# Designing a minibinder against a thioredoxin domain

A tryptophan, with its broad indole ring, was the most distinctive residue of the site on this target, a thioredoxin domain-containing protein from Pseudomonadota. All structures and binding outcomes described here were computed, and none was measured.

Target sequence: MALTMMTRLPVQAAEVGHPAPRFELPGRAGAISLDAYKGKVVYLDFWASWCGPCKQSFPWMNTMQERYRDQGLRVVAINVDQKSDDASSFLKDNPASFDIAFDPAGKTPLVYDNKGMPGSVLIGPDGKVLMVHSGFKQQERAELERRIQLALAAAGNAR

Starting binder, 67 residues: MKELIKQIIDLLLELKEKNINAFNIMFMMYGHIMDKYLKDPSEDNIEYLKEFREILKDIIEMLDAMQ

A model of the two together, with the target as the first chain:
Amino acid sequence: MALTMMTRLPVQAAEVGHPAPRFELPGRAGAISLDAYKGKVVYLDFWASWCGPCKQSFPWMNTMQERYRDQGLRVVAINVDQKSDDASSFLKDNPASFDIAFDPAGKTPLVYDNKGMPGSVLIGPDGKVLMVHSGFKQQERAELERRIQLALAAAGNAR
Amino acid sequence: MKELIKQIIDLLLELKEKNINAFNIMFMMYGHIMDKYLKDPSEDNIEYLKEFREILKDIIEMLDAMQ
Repeated sequence: MALTMMTRLPVQAAEVGHPAPRFELPGRAGAISLDAYKGKVVYLDFWASWCGPCKQSFPWMNTMQERYRDQGLRVVAINVDQKSDDASSFLKDNPASFDIAFDPAGKTPLVYDNKGMPGSVLIGPDGKVLMVHSGFKQQERAELERRIQLALAAAGNAR
Repeated sequence: MKELIKQIIDLLLELKEKNINAFNIMFMMYGHIMDKYLKDPSEDNIEYLKEFREILKDIIEMLDAMQ
């Protein structure tokens, strides 16, 4: 018996309350996949060397990773530079303690339907999207951190 | 060069009609690459533009497949 087949592809845009699109990309120390973070709250960031506000978000993301690592936060930043040297140069000037993945084809933020650069997505431990955010302004840091704290609390972490 | 830039612009306009968010991201990337070329019209930066054109084609193909 043939089952009715859905004509839709499995990957959808990042929408609050729905599963985040999956990815598997090369990283600095081996492959980075979304599935490897199951059980963690993920702050997913899309960045490029030519992205001015990304220079401001990187120190803040380092602080978030340090502050909340033991409570189950994982910051993951996906680079979309075509040339690896541009990404490497940026990272030399803006070091990252969090995981870096590389997408030189530039497809992942488009699959997520991100509106601009930087783009960020907060993902719960079950892989569902909790928040979608575009840009990065210094006055937004407190609200973004509060969203991370709420996500960690909702995950039931007693840390 | 004129032909390459025309091809890129045509692809960007096609992308804009398919997905405005994808266009916004790729247009920022185009601006970055073009600024490099205008400051230094070297063979490396011409190749950068050619590679960008091919990425645009691949992105359009990907978006068409997702429909």

The binder's second helix laid Met28, Met29 and His32 against that tryptophan, Trp50, while its third helix ran past target Gln82, Lys107 and Val111. Both helices touched target Leu110. Each mutant was made from the best design so far, called the template, and compared with it.

## Methionine 29 to histidine, isoleucine 33 to aspartate, glutamate 51 to glutamine, phenylalanine 52 to tyrosine

What these mutations did, basically, was reduce predicted binding sharply. Binder Met29 had rested on target Trp50 and binder Phe52 on target Gln82, which the other two residues only grazed. The mutant could not be placed reliably. Making a largely nonpolar face more polar may have hurt, but no single mutation could be blamed.

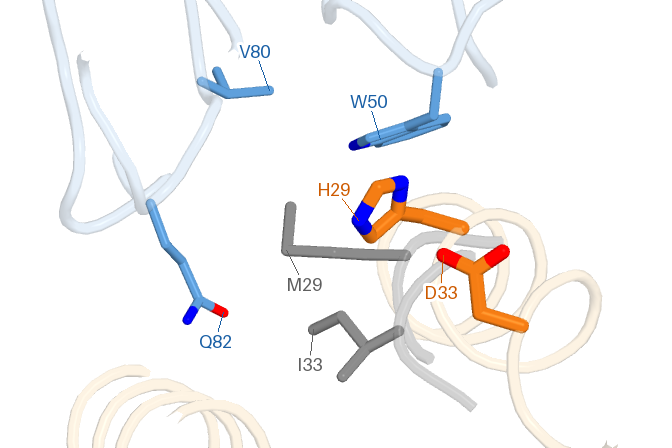
Methionine 29 to histidine and isoleucine 33 to aspartate, overlaid on the template's pose near target Trp50, Val80 and Gln82, with old side chains gray, new ones orange and target residues blue. Here and below, any dashes link polar atoms that lie close in one sampled model; some don't hold up in repeat predictions, and the text doesn't count them.

## Asparagine 21 to glutamine, isoleucine 25 to serine

Compared with the template, this mutant showed a loss of predicted affinity. Binder Asn21 had hydrogen-bonded to target Asp113, and binder Ile25 had nestled against target Leu110, Asn114 and Gly116. No trustworthy arrangement emerged, though small, polar serine was probably a poor substitute for isoleucine's bulk.

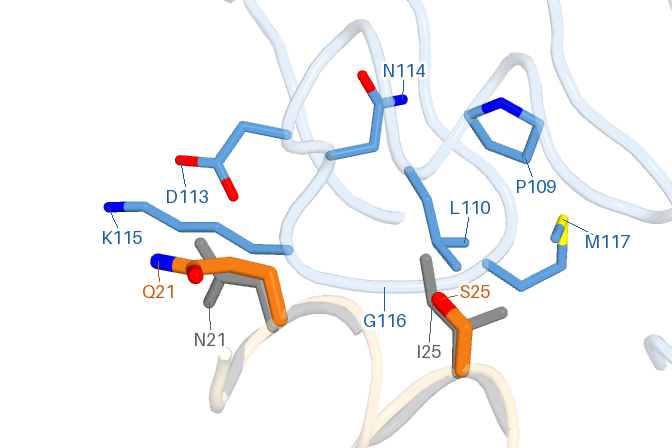
Asparagine 21 to glutamine and isoleucine 25 to serine, overlaid on the template's pose near target Leu110, Asp113 and Gly116.

## Asparagine 19 to tyrosine, phenylalanine 52 to serine, alanine 65 to methionine, methionine 66 to isoleucine

In the model, these mutations seemed to strongly disfavor complex formation. Binder Phe52 and Met66 had leaned on target Gln82 and Val111 respectively; binder Asn19 had brushed target Asp113, and binder Ala65 had lacked a steady partner. The mutant's placement was uncertain, leaving the cause unresolved.

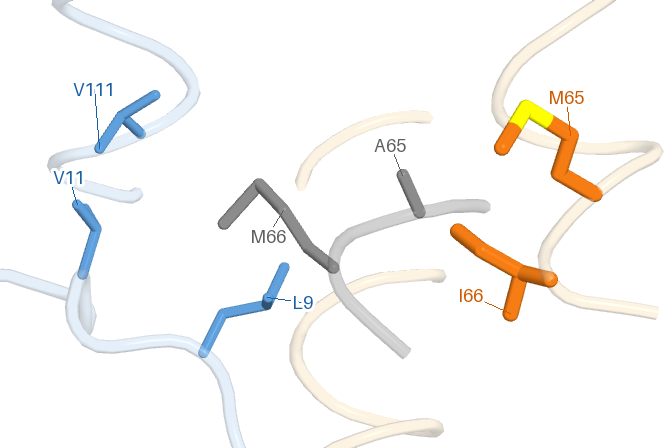
Alanine 65 to methionine and methionine 66 to isoleucine, overlaid on the template's pose near target Leu9, Val11 and Val111.

## Alanine 22 to serine, tyrosine 48 to histidine

With these mutations, the modelled complex seemed far more loosely bound. Binder Ala22 had touched target Leu110, and binder Tyr48 had lain against target Gln82 and Lys83. A hydroxyl beside leucine or a smaller ring could have weakened packing, but there was no dependable structure to check.

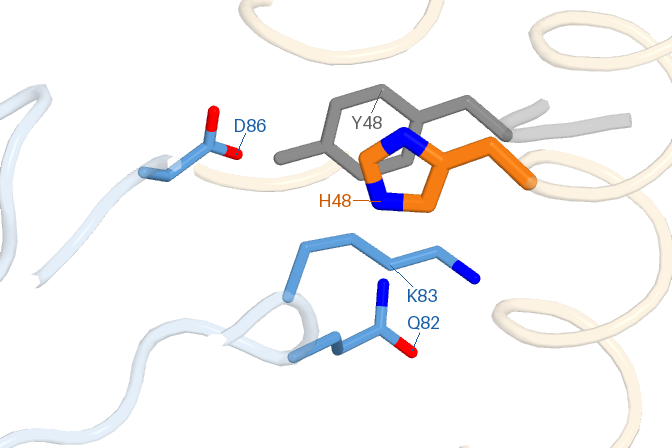
Tyrosine 48 to histidine, near target Gln82, Lys83 and Asp86.

## Leucine 63 to tyrosine

Per the model, binding after this mutation moved sharply upward. Leu63, on the binder's third helix, had made no steady target contact, whereas the longer tyrosine just reached target Leu110. Elsewhere, binder Asn19 gained a hydrogen bond to target Asp113. The ring may have helped seat this end of the binder, although such modest contacts hardly explained so large a gain. This mutant became the template.

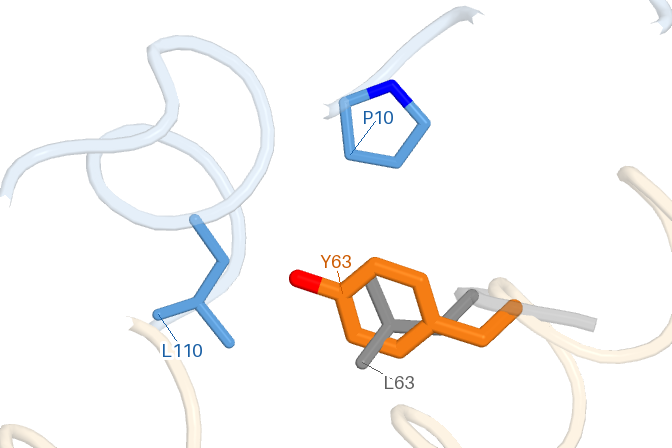
Leucine 63 to tyrosine, near target Pro10 and Leu110.

## Asparagine 24 to glutamate, methionine 29 to arginine, glutamate 51 to lysine, phenylalanine 52 to methionine

What these mutations did was boost predicted binding. Binder Arg29 kept methionine's contact with target Trp50, pressed against Gln82, and hydrogen-bonded to Gln82 and the backbone of Val80 and Pro104. Arginine plausibly suited the spot because its stem can lie on a ring while its tip donates several hydrogen bonds.

Binder position 24 lost a faint contact with target Lys115, position 51 gave up a salt bridge to target Lys83, and Met52 only skimmed target Gln82. Meanwhile, binder His32 gained a hydrogen bond to target Asp86, and binder Ile55 and Ile59 reached target Ala105 and Lys107 respectively. This mutant alone could not apportion credit, and all four mutations entered the template.

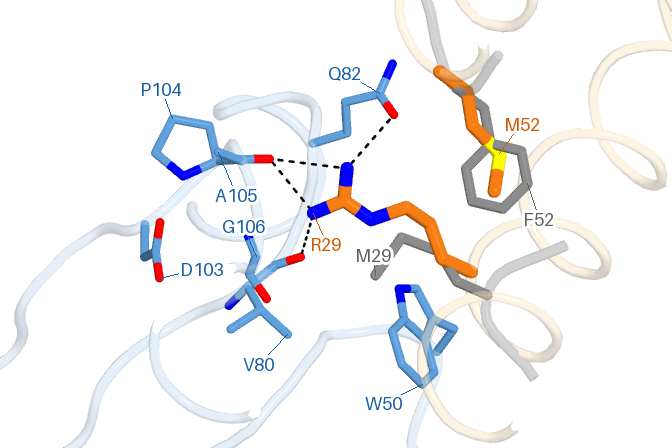
Methionine 29 to arginine and phenylalanine 52 to methionine, near target Trp50, Val80, Gln82 and Pro104.

## Arginine 29 to lysine

Against the template, the binder carrying this lysine showed a loss of predicted affinity. Lysine still lay on target Trp50 and bonded to the backbone of Val80 and Pro104, adding Ala105, but it let go of Gln82. Despite new contacts elsewhere, binder His32 and Lys36 both lost their links to target Asp86. Positive charge alone was apparently insufficient.

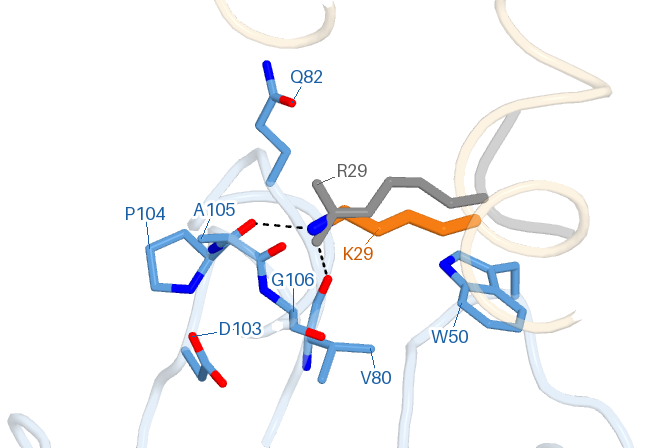
Arginine 29 to lysine, near target Trp50, Val80, Gln82, Pro104 and Ala105.

## Asparagine 21 to aspartate

Relative to the template, this mutation was predicted to strongly disfavor complex formation. The aspartate formed a salt bridge with target Lys115 but lost the hydrogen bond to target Asp113, and binder Met28 slipped off target Gly116. Replacing a hydrogen-bond donor with a negative charge near another carboxylate probably cost more than the salt bridge returned.

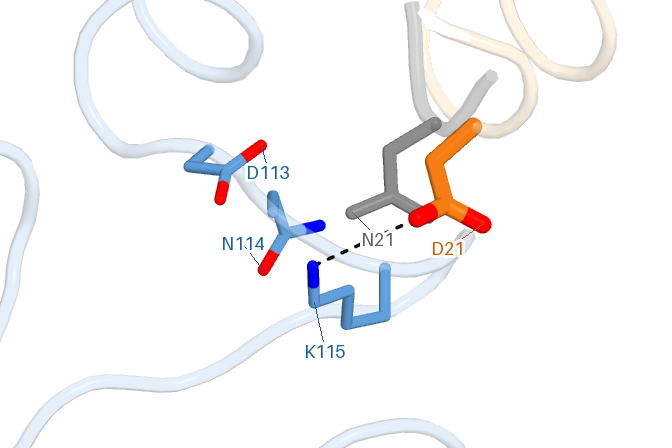
Asparagine 21 to aspartate, near target Asp113, Asn114 and Lys115.

## Alanine 22 to glutamine, aspartate 58 to glutamate, methionine 62 to alanine, tyrosine 63 to arginine

With these mutations, the computed complex seemed much more loosely bound. In the template, binder Ala22 touched target Leu110, whose backbone now accepted a hydrogen bond from binder Tyr63. Binder Asp58 formed a salt bridge with target Lys107, and binder Met62 covered target Lys107 and Val111. All four mutations thus altered the partners of one small patch, and without a credible structure their effects could not be separated.

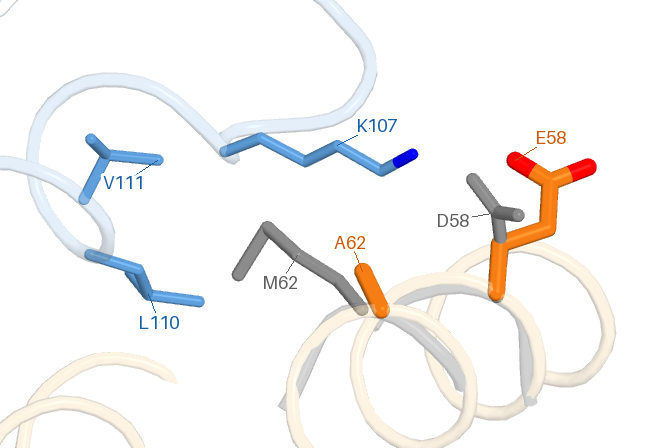
Aspartate 58 to glutamate and methionine 62 to alanine, overlaid on the template's pose near target Lys107, Leu110 and Val111.

## Asparagine 19 to arginine, aspartate 58 to proline

Per the model, binding after this pair moved steeply downward, and no reliable placement was found. The mutations removed the binder side chains that had hydrogen-bonded to target Asp113 and paired with target Lys107. Proline, lacking a backbone amide hydrogen, may also have distorted the binder's third helix.

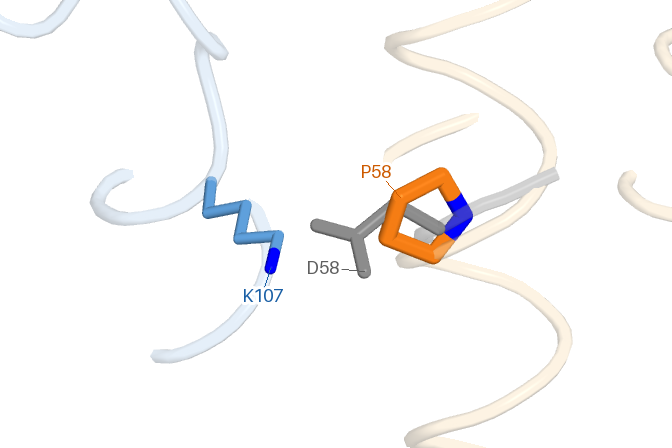
Aspartate 58 to proline, overlaid on the template's pose near target Lys107.

## Asparagine 19 to phenylalanine

Basically, this mutation cut predicted binding severely. Asn19, in a binder loop, had hydrogen-bonded to target Asp113, which a phenylalanine side chain cannot do. The new arrangement was uncertain, but the result suggested that a small polar residue mattered here, consistent with the earlier mutants containing tyrosine or arginine at this position.

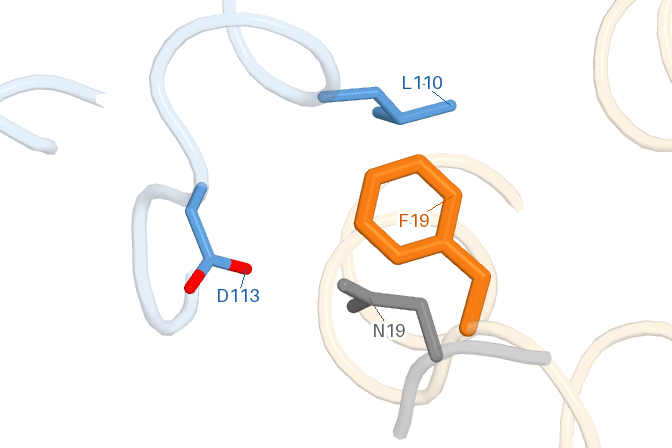
Asparagine 19 to phenylalanine, overlaid on the template's pose near target Leu110 and Asp113.

## Isoleucine 59 to tyrosine

In comparison to the template, this mutant showed a large loss of predicted affinity. Binder Ile59 had fitted against target Lys107 and Leu110. Tyrosine kept the Leu110 contact and hydrogen-bonded to the target backbone at Ala105 and Gly106. However, the binder's second helix lost contacts: Ile25 with target Leu110, Arg29 with target Pro104, and His32 with target Asp86. The bulky ring may have won its own bonds by displacing the neighboring helix.

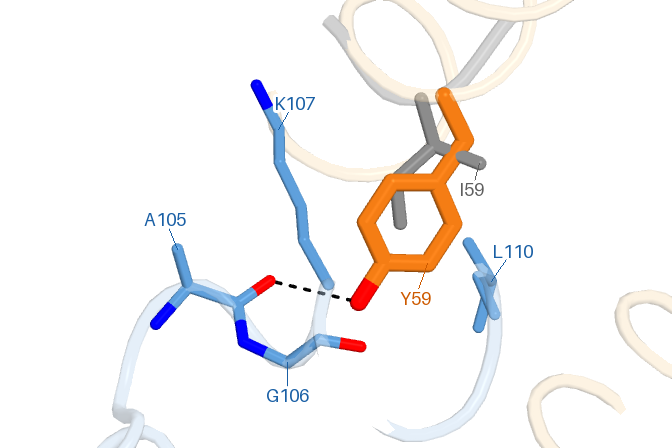
Isoleucine 59 to tyrosine, near target Ala105, Gly106, Lys107 and Leu110.

## Methionine 1 to aspartate, tyrosine 48 to glutamate

Relative to the template, this pair seemed to favor complex formation in the model. Binder position 1 had no steady target contact before or after. Binder Glu48 kept a backbone hydrogen bond to target Gln82 and contact with Lys83, but replaced tyrosine's hydrogen bond to target Asp86 with a nearby like charge. Binder Ile33 gained packing against target Gln82, while binder Asn21 left target Asn114. These mixed changes did not explain the improvement. Both mutations were carried into the template.

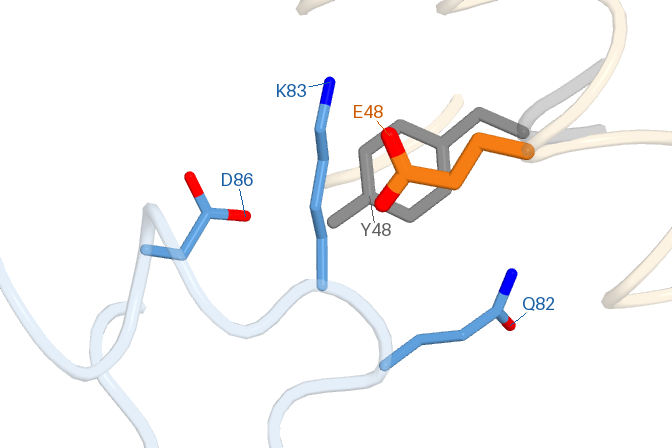
Tyrosine 48 to glutamate, near target Gln82, Lys83 and Asp86.

## Arginine 29 to isoleucine

With isoleucine here, the modelled complex seemed far more loosely bound and had no well-defined geometry. A short, branched hydrocarbon could not reproduce arginine's hydrogen bonds to target Val80, Gln82 and Pro104, which probably accounted for much of the loss.

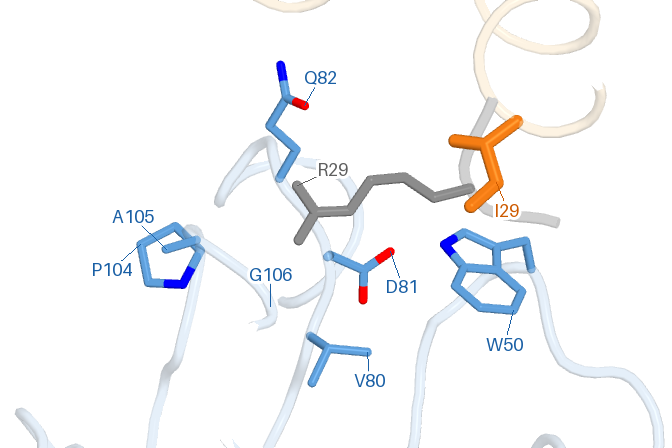
Arginine 29 to isoleucine, overlaid on the template's pose near target Trp50, Val80, Gln82 and Pro104.

## Asparagine 21 to glutamine

Per the model, binding after this mutation alone moved downward. Glutamine still touched target Lys115 but missed Asp113. Binder Met28 also lost target Gly116, and binder Tyr63 lost its hydrogen bond to target Leu110. The same amide, one methylene farther out, apparently no longer fitted, so length seemed to matter as well as chemistry.

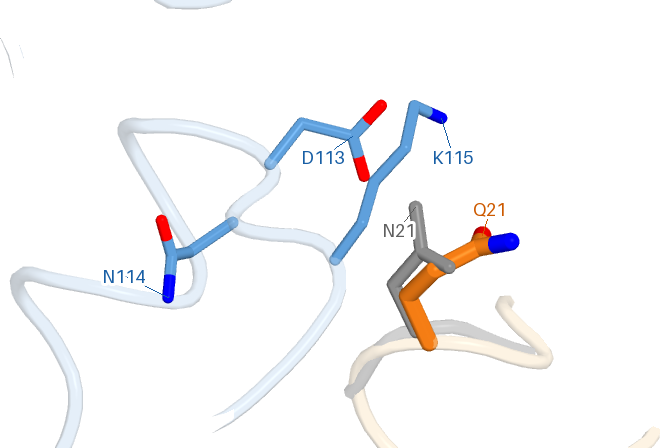
Asparagine 21 to glutamine, near target Asp113, Asn114 and Lys115.

## Asparagine 21 to glutamine, arginine 29 to methionine

What this pair did was reduce predicted binding greatly. Binder Met29 lay against target Trp50, Val80 and Gln82 without hydrogen bonds. Binder positions 19 and 21 both lost their bonds to target Asp113, and positions 25 and 28 left target Gly116. Because the glutamine alone had cost less, the further drop suggested that packing could not replace arginine's polar network.

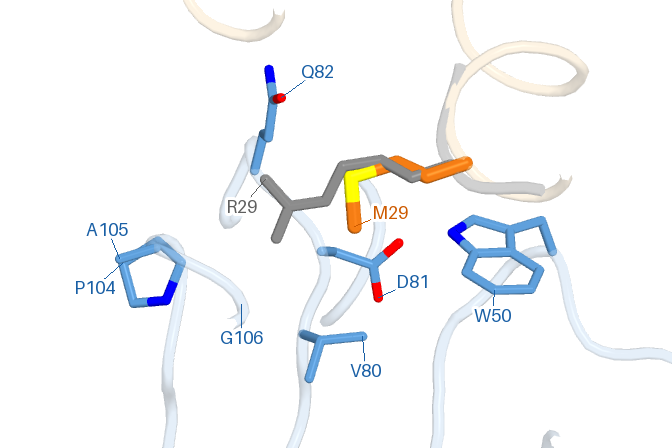
Arginine 29 to methionine, near target Trp50, Val80, Gln82 and Pro104.

## Methionine 28 to valine

Compared with the template, the binder carrying this valine showed a large loss of predicted affinity. Binder Met28 had spanned target Trp50 and Gly116, whereas valine reached only the tryptophan. Its shorter reach, perhaps with its weaker preference for helices, was a plausible cause.

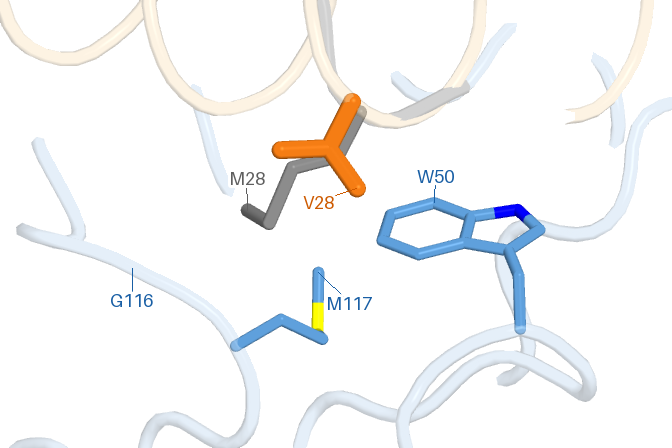
Methionine 28 to valine, near target Trp50, Gly116 and Met117.

## The final design

The best design was the template formed by methionine 1 to aspartate and tyrosine 48 to glutamate. It also carried Glu24, Arg29, Lys51, Met52 and Tyr63, and was predicted to bind far better than the starting binder, with a confidently modelled interface.

Final sequence: DKELIKQIIDLLLELKEKNINAFEIMFMRYGHIMDKYLKDPSEDNIEELKKMREILKDIIEMYDAMQ

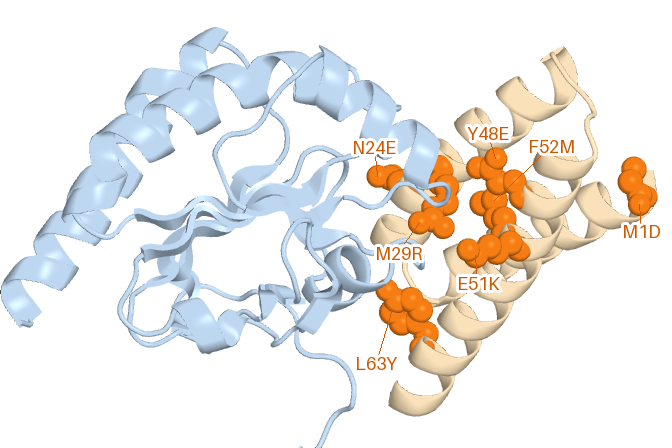
The whole final complex, with the target pale blue, the binder pale orange and side chains differing from the start as orange spheres.

## What this target wanted from a binder

Around target Trp50, the predictions favored long side chains that also reached something else: methionine at binder position 28, extending to target Gly116, and arginine at 29, bonding to target Gln82 and nearby loop backbone. Binder His32 and Lys36 supplied partners for target Asp86, though neither was mutated.

At target Asp113, the predictions favored short, neutral hydrogen-bond donors, the asparagines at binder positions 19 and 21. Around target Leu110, they favored isoleucine at binder position 59 and tyrosine at 63. Nonpolar binder Ala22, Ile25 and Met62 completed that patch, but were varied only alongside other mutations.

The predictions disfavored lysine or a nonpolar residue at binder position 29, a shorter chain at 28, an acid or longer amide at 21, and aromatic rings at 19 and 59. A new hydrogen bond or salt bridge was no guarantee of better predicted binding when established contacts were lost in exchange.